Q: The target is the enamine deaminase RidA from Pseudonocardiaceae: MGNITRINPPELHKTPGYHHITVAETGRTAYLAGQCPLDKEGNVVEGGLHAQIEAVAANALTALAAVGAKPSDVVRTHIYVVSTDGVSLGDAWAKLNESVIAEAFTTASTLLGVAQLGFSGQLIEVDLTAALP

The starting binder is a nanobody, numbered sequentially along its chain: QVQLVETGGGLVQAGGSLRLSCAASGNISDMDFLGWYRQAPGKQRELVAAIFGTDFIGYADSVQGRFTISRDNAKNAVYLQMNSLTPEDTAVYFCNAIRFASSRGRRSPSYWGQGTQVTVSS

Computed backbone of the complex, before any changes:
Amino acid sequence: MGNITRINPPELHKTPGYHHITVAETGRTAYLAGQCPLDKEGNVVEGGLHAQIEAVAANALTALAAVGAKPSDVVRTHIYVVSTDGVSLGDAWAKLNESVIAEAFTTASTLLGVAQLGFSGQLIEVDLTAALP
Amino acid sequence: QVQLVETGGGLVQAGGSLRLSCAASGNISDMDFLGWYRQAPGKQRELVAAIFGTDFIGYADSVQGRFTISRDNAKNAVYLQMNSLTPEDTAVYFCNAIRFASSRGRRSPSYWGQGTQVTVSS
């Protein structure tokens, strides 16, 4: 029932996986809080960026499931990575695209490097918006 | 199913060069990501060079200007030319390829090689 259309105009550059435009029909929208790489006790998981990506992906999947959404229902992503170099952003993008929420990143997406995030030791945060069926 | 096999590692003196090859058992021309990672003892695996799609190439700051990633779609191979090697480049090097999901796809296929050891002596 959530009719979602993803569009890449040919006048724009070829993307590495996301779409330039996502259009969702009017309906219920879930706005997720930024998902952080915390365990249930509120601690940032050990193991660096890749471990934190796995934790964020698992947390995001849990949050989506709580409202009956799947990663393919995501219509907008914002991805924040603690980094000043482009290779760390590319690493995060690649690993998110092989995670349990990989389908979310076919939609309109923004990837940013930031100076720091809210939890001590946090390297990544992912903010998702989903169109509910 | 794509299998990746890395070759070309070995022992080399500082200042030397090596060329790593990653042979794929299948078509790599449609991969959205082709990357070389390395992992030194006691350290986390790090991305050193990547190709996104056909045209976007990125390098870690520590290898910029010394390493060159390339691909040969006809041979289904990805390469890493490593010049001006230092002992800090000593690591196991891994090839990674990812085909990202379509809008209706399942989890994206991701393929890893078993790695090849590079040891740079002083």
């Amino acid at each position: 029932m959530g009719n979602i259309t993803r569009i890449n105009p040919p006048e724009l550059h070829k993307t590495p996986g996301y779409h330039h435009i996502t259009v969702a029909e009017t309906g219920r929208t879930a706005y997720l809080a930024g998902q952080c790489p915390l365990d249930k006790e509120g601690n940032v998981v050990e193991g660096g960026l890749h471990a934190q990506i796995e934790a964020v992906a698992a947390n995001a999947l849990t949050a989506l499931a709580a409202v009956g959404a799947k990663p393919s229902d995501v219509v907008r992503t914002h991805i924040y990575v603690v980094s000043t170099d482009g290779v760390s952003l590319g690493d995060a993008w690649a690993k998110l695209n092989e995670s349990v929420i990989a389908e979310a990143f076919t939609t309109a997406s923004t990837l940013l490097g930031v100076a720091q995030l809210g939890f001590s030791g946090q390297l990544i945060e992912v903010d998702l918006t989903a169109a509910l069926p | 199913q794509v299998q990746l096999v890395e070759t070309g590692g070995g022992l080399v003196q500082a200042g030397g060069s090596l060329r790593l090859s990653c042979a794929a058992s299948g078509n790599i021309s449609d991969m959205d990501f082709l990357g070389w990672y390395r992992q030194a003892p006691g350290k986390q695996r790090e991305l050193v060079a990547a190709i996104f799609g056909t045209d976007f190439i990125g390098y870690a700051d520590s290898v910029q200007g010394r390493f060159t990633i390339s691909r040969d779609n006809a041979k289904n191979a990805v390469y890493l030319q490593m010049n001006s090697l230092t002992p800090e480049d000593t690591a196991v090097y891994f090839c990674n390829a990812i085909r990202f999901a379509s809008s209706r796809g399942r989890r994206s296929p991701s393929y890893w090689g078993q790695g090849t050891q590079v040891t740079v002596s002083s």

How does it sit on the target?

A: Mostly against a helix. Binder F33, F52, I98 and F100 cover a surface formed by target G90, W93, A94, N97 and E98, with P16 from a nearby loop. Binder Y37 hydrogen-bonds to target D91 and K95. All structures and binding changes here are computed, not measured.

Q: The first trial is G53S/G58V/S102T. Neither CDR2 glycine has a steady contact, and S102 in CDR3 grazes target T106. Is binding tightened or loosened?

A: Greatly tightened, the prediction says, and this becomes the baseline for further mutations. V58 rests on target G86 and V87, while S53 and T102 only brush the target. Binder T54 also gains target T15 and P16, and binder A60 gains V87. Valine plausibly fills a gap left by glycine, though its effect isn't isolated.

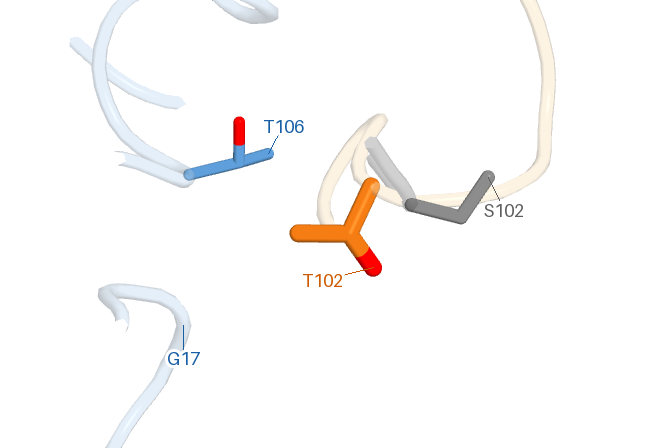
S102T near target G17 and T106, with the old side chain gray, the new one orange and target residues blue. These views use one predicted model apiece and draw its polar contacts as dashes; the text goes by what most predictions agree on, which may be fewer bonds.

Q: F52S/V58N replaces that valine and the CDR2 ring lying on target P16, G90 and W93. Should it be avoided?

A: Yes, predicted binding drops sharply, and no reliable pose emerges. Small polar side chains probably cover these nonpolar patches poorly.

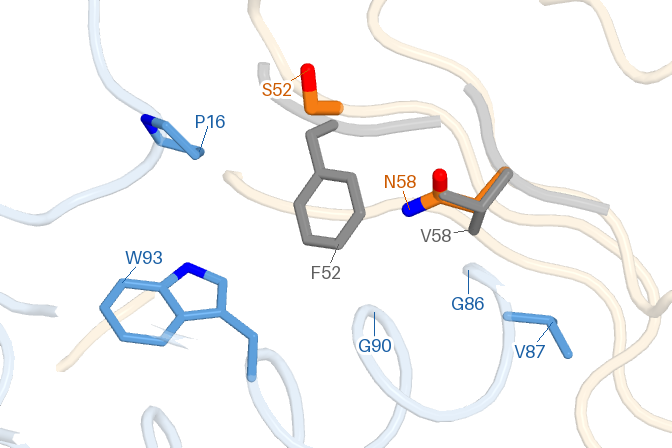
F52S/V58N overlaid on the baseline pose, with target P16, G86, V87, G90 and W93.

Q: In F33L/V58I/R106K, F33 of CDR1 starts on target A94, V58 on G86 and V87, and R106 has no steady partner. Does this reduce affinity?

A: Yes, predicted affinity decreases greatly. L33 keeps target A94, but I58 shifts to G90, and binder F52 loses G90 and W93. The longer isoleucine may displace that ring.

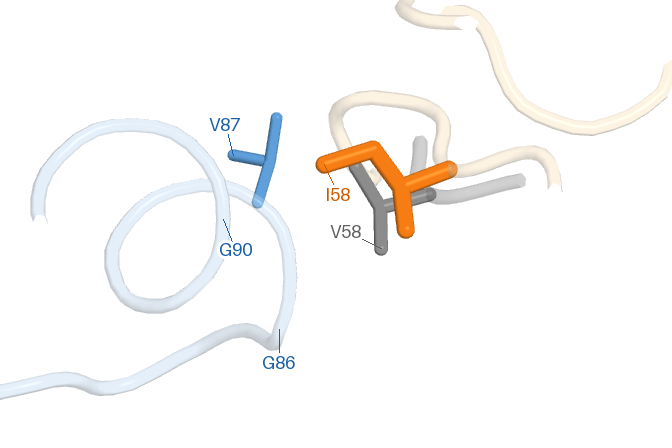
V58I with target G86, V87 and G90.

Q: Y59M/S110N changes a tyrosine grazing target V87 and a serine hydrogen-bonded to target E98. Does it lose or gain affinity?

A: Neither, as modelled, so the baseline stays. M59 still grazes V87 and N110 keeps the bond, suggesting that either small polar side chain serves at 110.

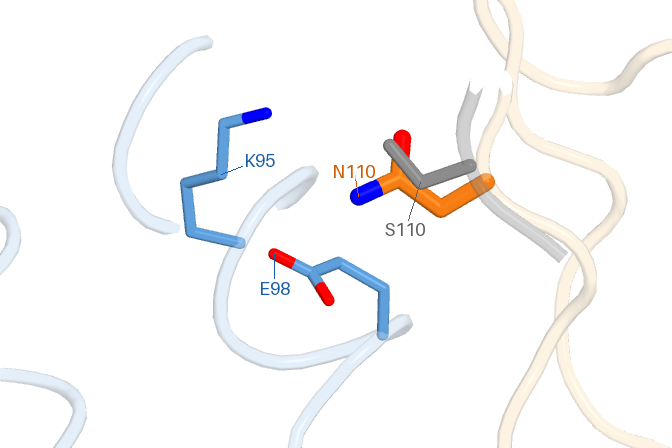
S110N with target K95 and E98.

Q: Suppose the baseline acquires Y59D/A101L/T102I, at positions lightly touching target V87, N97, A102, E103 and T106. Which way does binding move?

A: Probably nowhere; the prediction is flat, and the mutations aren't kept. D59 still brushes target V87, while L101 and I102 make no steady contact. Those lost touches apparently matter little.

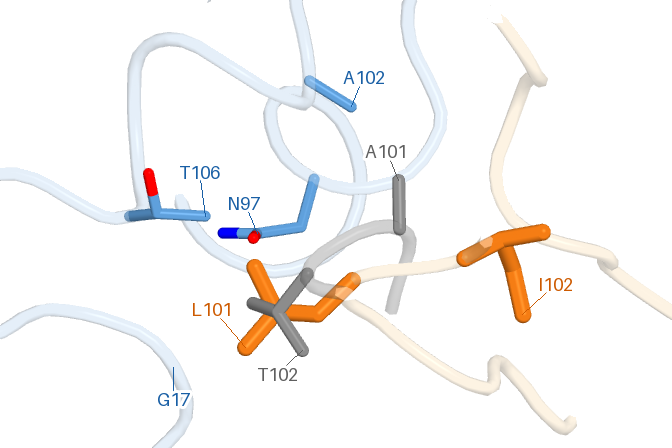
A101L/T102I with target G17, N97, A102 and T106.

Q: Next is Y59R/I98T/F100L/S108R. Y59 skims target V87; in CDR3, I98 lies on target A94 and E98, F100 covers P16, W93, A94 and N97, and S108 bonds to N97's backbone. Does the interaction weaken?

A: Yes, it is predicted to weaken greatly. T98 keeps only target E98, and L100 only N97. R108 bonds to N97 and reaches target A102, but that seemingly cannot replace the lost hydrophobic cover.

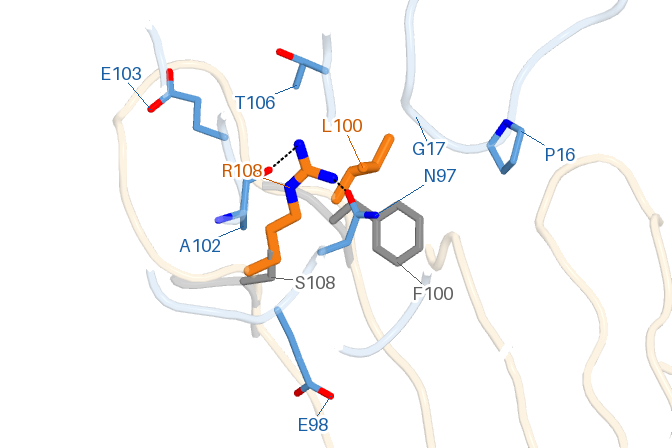
F100L/S108R with target residues including P16, N97 and A102.

Q: F33E/F52E/Y59L/S108F replaces the rings on target A94 and W93, the light touch on V87 and the bond to N97. Tightened or loosened?

A: Much loosened in the prediction, with no dependable pose. Burying glutamates against a nonpolar surface is a likely cost.

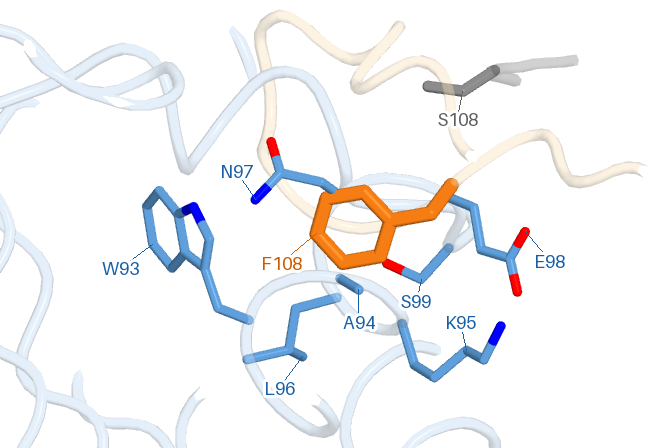
S108F superimposed on the baseline pose, with target W93 through S99.

Q: In T54N/D55G/S103A/R104G, only T54 starts with steady contacts, on target K14, T15 and P16. Should this set be avoided?

A: No, it boosts predicted binding and becomes the baseline. N54 keeps those contacts and adds a hydrogen bond to K14's backbone. A103 settles on target R6, G104 brushes S72 and E103, and G55 stays free. Asparagine's longer polar reach may help, as may the alanine contact.

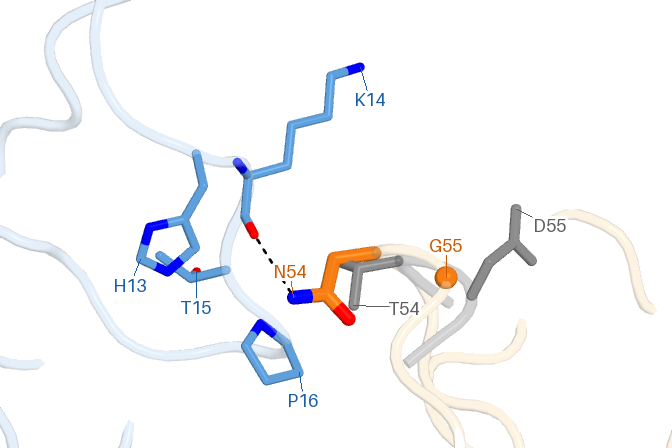
T54N/D55G with target H13, K14, T15 and P16.

Q: F52V/S53H/F100Y/G104Y changes both rings on target P16 and W93, plus small residues skimming target T15, P16, S72 and E103. Does it reduce affinity?

A: Yes, computed affinity falls steeply, and the pose is uncertain. Lost packing and added bulk could both contribute.

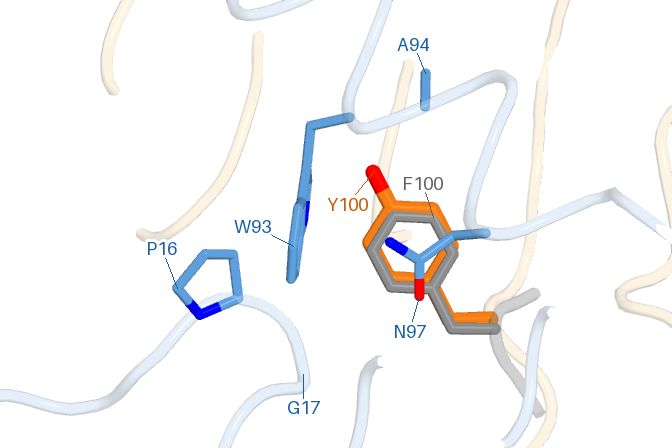
F100Y with target P16, G17, W93, A94 and N97.

Q: Y59F/F100Y/R107F alters the same CDR3 ring and residues grazing target V87 and V100. Is affinity lost or gained?

A: Much is lost, by prediction. Y100 keeps target W93, A94 and N97 but loses P16, F107 has no steady partner, and binder A101 leaves target A102 and E103. The added hydroxyl may shift the ring and its loop.

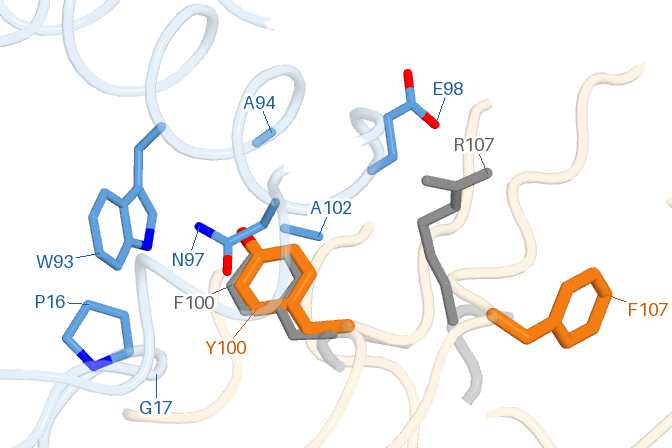
F100Y/R107F with target residues including P16, W93, A94 and N97.

Q: Suppose the baseline takes N54D/A103L/G104I/R107E, changing the bond to target K14, the contact with R6 and light touches on S72, E103 and V100. Where does binding go?

A: Far downward, as predicted, without a trustworthy pose. Aspartate's side chain cannot donate a hydrogen bond as asparagine's can, and larger residues may crowd CDR3, but the cause is unresolved.

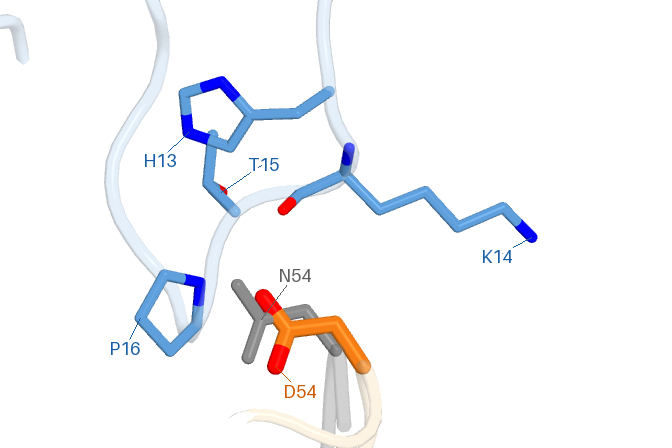
N54D overlaid on the baseline pose, with target H13 through P16.

Q: With F33Y/N96Y, the old residues rest on target A94 and hydrogen-bond to K95, respectively. Does the interaction weaken?

A: Yes, the modelled interaction weakens greatly. Y33 keeps A94, but Y96 bonds to target E98 instead. Binder Y37 also loses its bond to K95, and binder I98 leaves A94. The extra bulk probably disturbs this polar network.

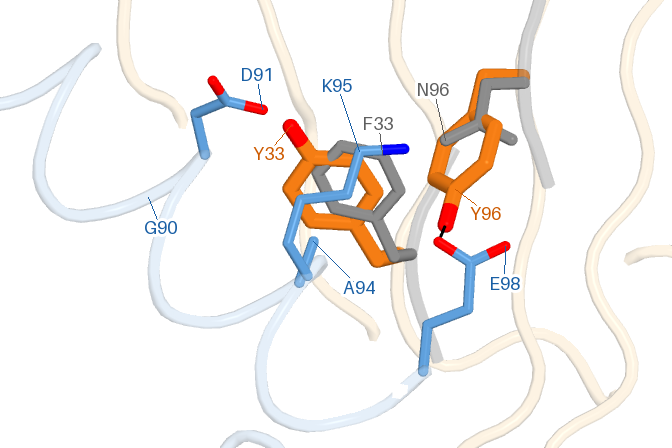
F33Y/N96Y with target G90, D91, A94, K95 and E98.

Q: F52V/R107I replaces the ring on target P16, G90 and W93 and an arginine brushing V100. Is binding tightened or loosened?

A: Greatly loosened, by the look of the prediction. V52 reaches only P16, and I107 has no steady contact. Valine seems too short to bridge the target's loop and helix.

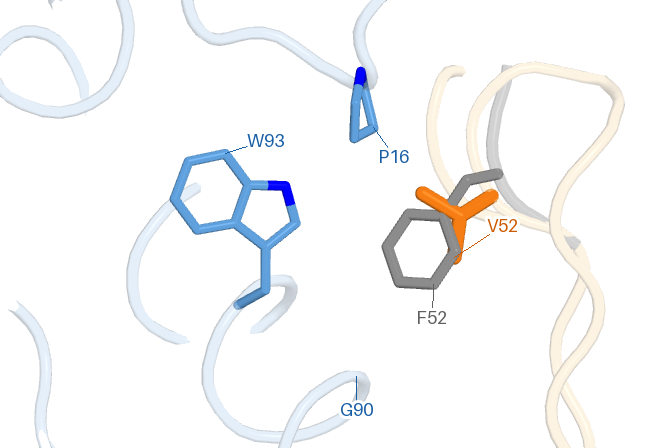
F52V with target P16, G90 and W93.

Q: N54T/I98K changes the residue bonded to target K14 and the one lying on A94 and E98. Should it be avoided?

A: Yes, predicted binding drops. Both positions keep their packing, but the K14 bond disappears, as do the bonds from binder Y37 and N96 to target K95. The new lysine may repel K95.

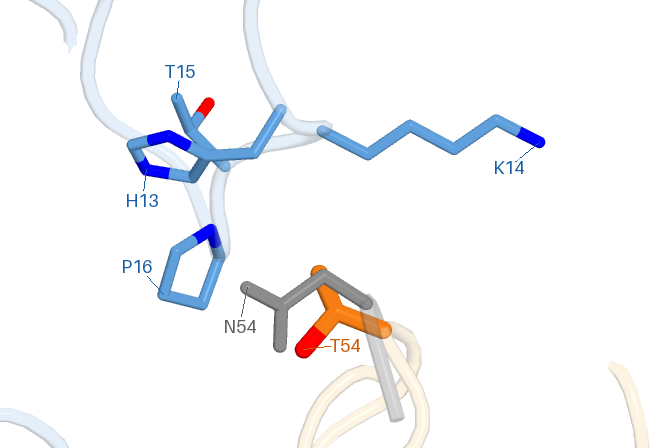
N54T with target H13, K14, T15 and P16.

Q: F52E/N96S/F100I/G105N alters both rings on target W93, a partner of K95, and a glycine whose backbone bonds to target E103. Does affinity decrease?

A: Yes, a large decrease is predicted, with no settled pose. Losing both aromatic rings is a plausible cause.

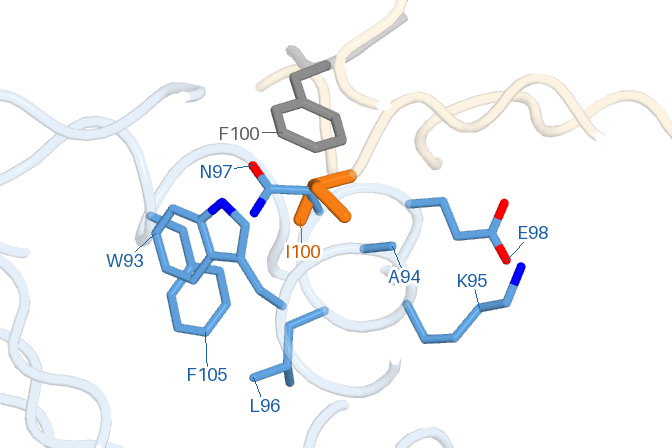
F100I placed on the baseline pose, with target W93 through E98 and F105.

Q: In F52W/I98Y/T102R, F52 starts on target P16, G90 and W93, I98 on A94 and E98, and T102 grazes E103 and T106. A gain or a loss?

A: A large predicted loss. W52 and R102 keep those contacts, and Y98 adds target N97 and a bond to A94's backbone. However, binder F100 loses A94 and binder Y37 its bond to K95, so the larger rings may crowd their neighbours.

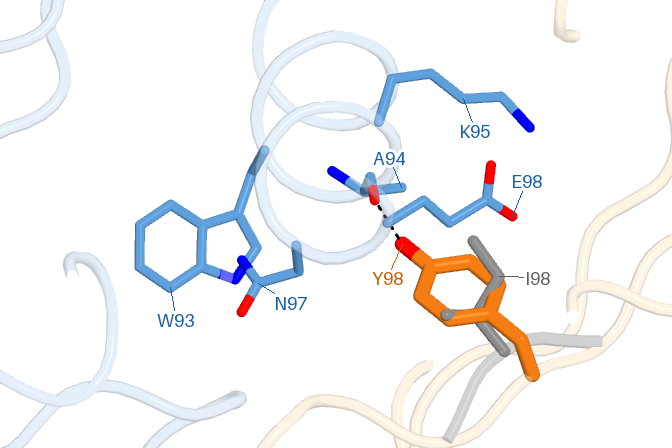
I98Y with target W93, A94, K95, N97 and E98.

Q: Suppose the baseline acquires D32N/P109G, at CDR1 and CDR3 positions without steady target contact. Which way does binding move?

A: Upward, the prediction says, making this the baseline. Neither new residue gains a steady contact, and binder A101 and G105 lose theirs with target E103, so the contacts don't explain the gain.

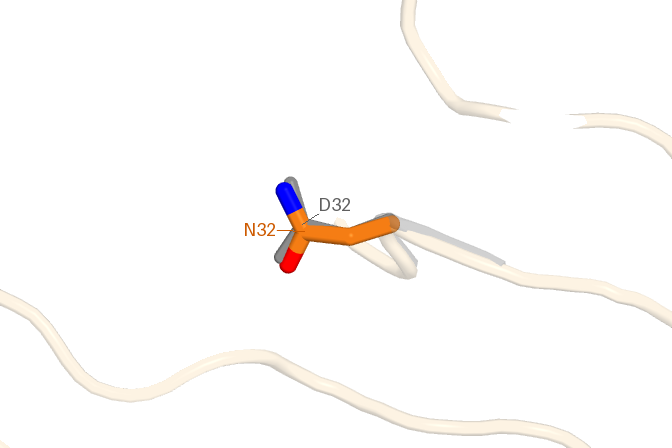
D32N, with no target residue close enough to draw.

Q: Which design is best overall?

A: The one carrying D32N/G53S/T54N/D55G/G58V/S102T/S103A/R104G/P109G, which has a confidently modelled interface and is predicted to bind far better than the start: QVQLVETGGGLVQAGGSLRLSCAASGNISDMNFLGWYRQAPGKQRELVAAIFSNGFIVYADSVQGRFTISRDNAKNAVYLQMNSLTPEDTAVYFCNAIRFATAGGRRSGSYWGQGTQVTVSS

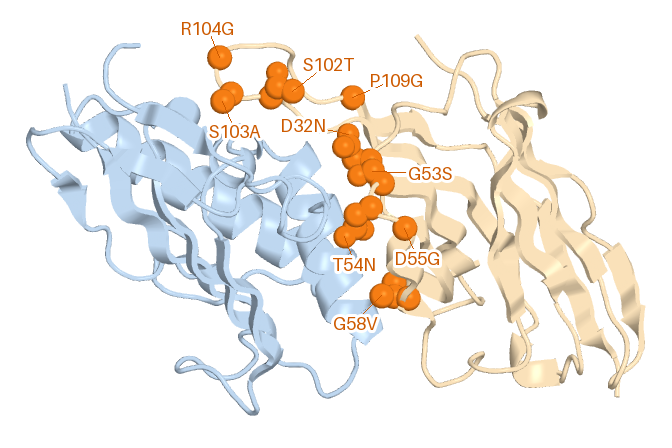
The final complex, with the target pale blue, the binder pale orange and side chains that differ from the start as orange spheres.

Q: What does this target want from a binder?

A: The predictions favor phenylalanines at binder 52 and 100, spanning target P16 and W93, with binder F33 and I98 on A94 and a compact valine at 58 on V87. Around that core they favor neutral hydrogen-bonding groups: binder Y37 and N96 for target K95, N54 for the K14 backbone, and serine or asparagine at 110 for E98. Small residues seem to suit binder 103 and 104, while 59, 101 and 102 tolerate some change.

They disfavor shrinking, enlarging or charging the core residues, and disturbing the bonds to target K95. Because every trial combines mutations, these preferences for single positions remain inferences.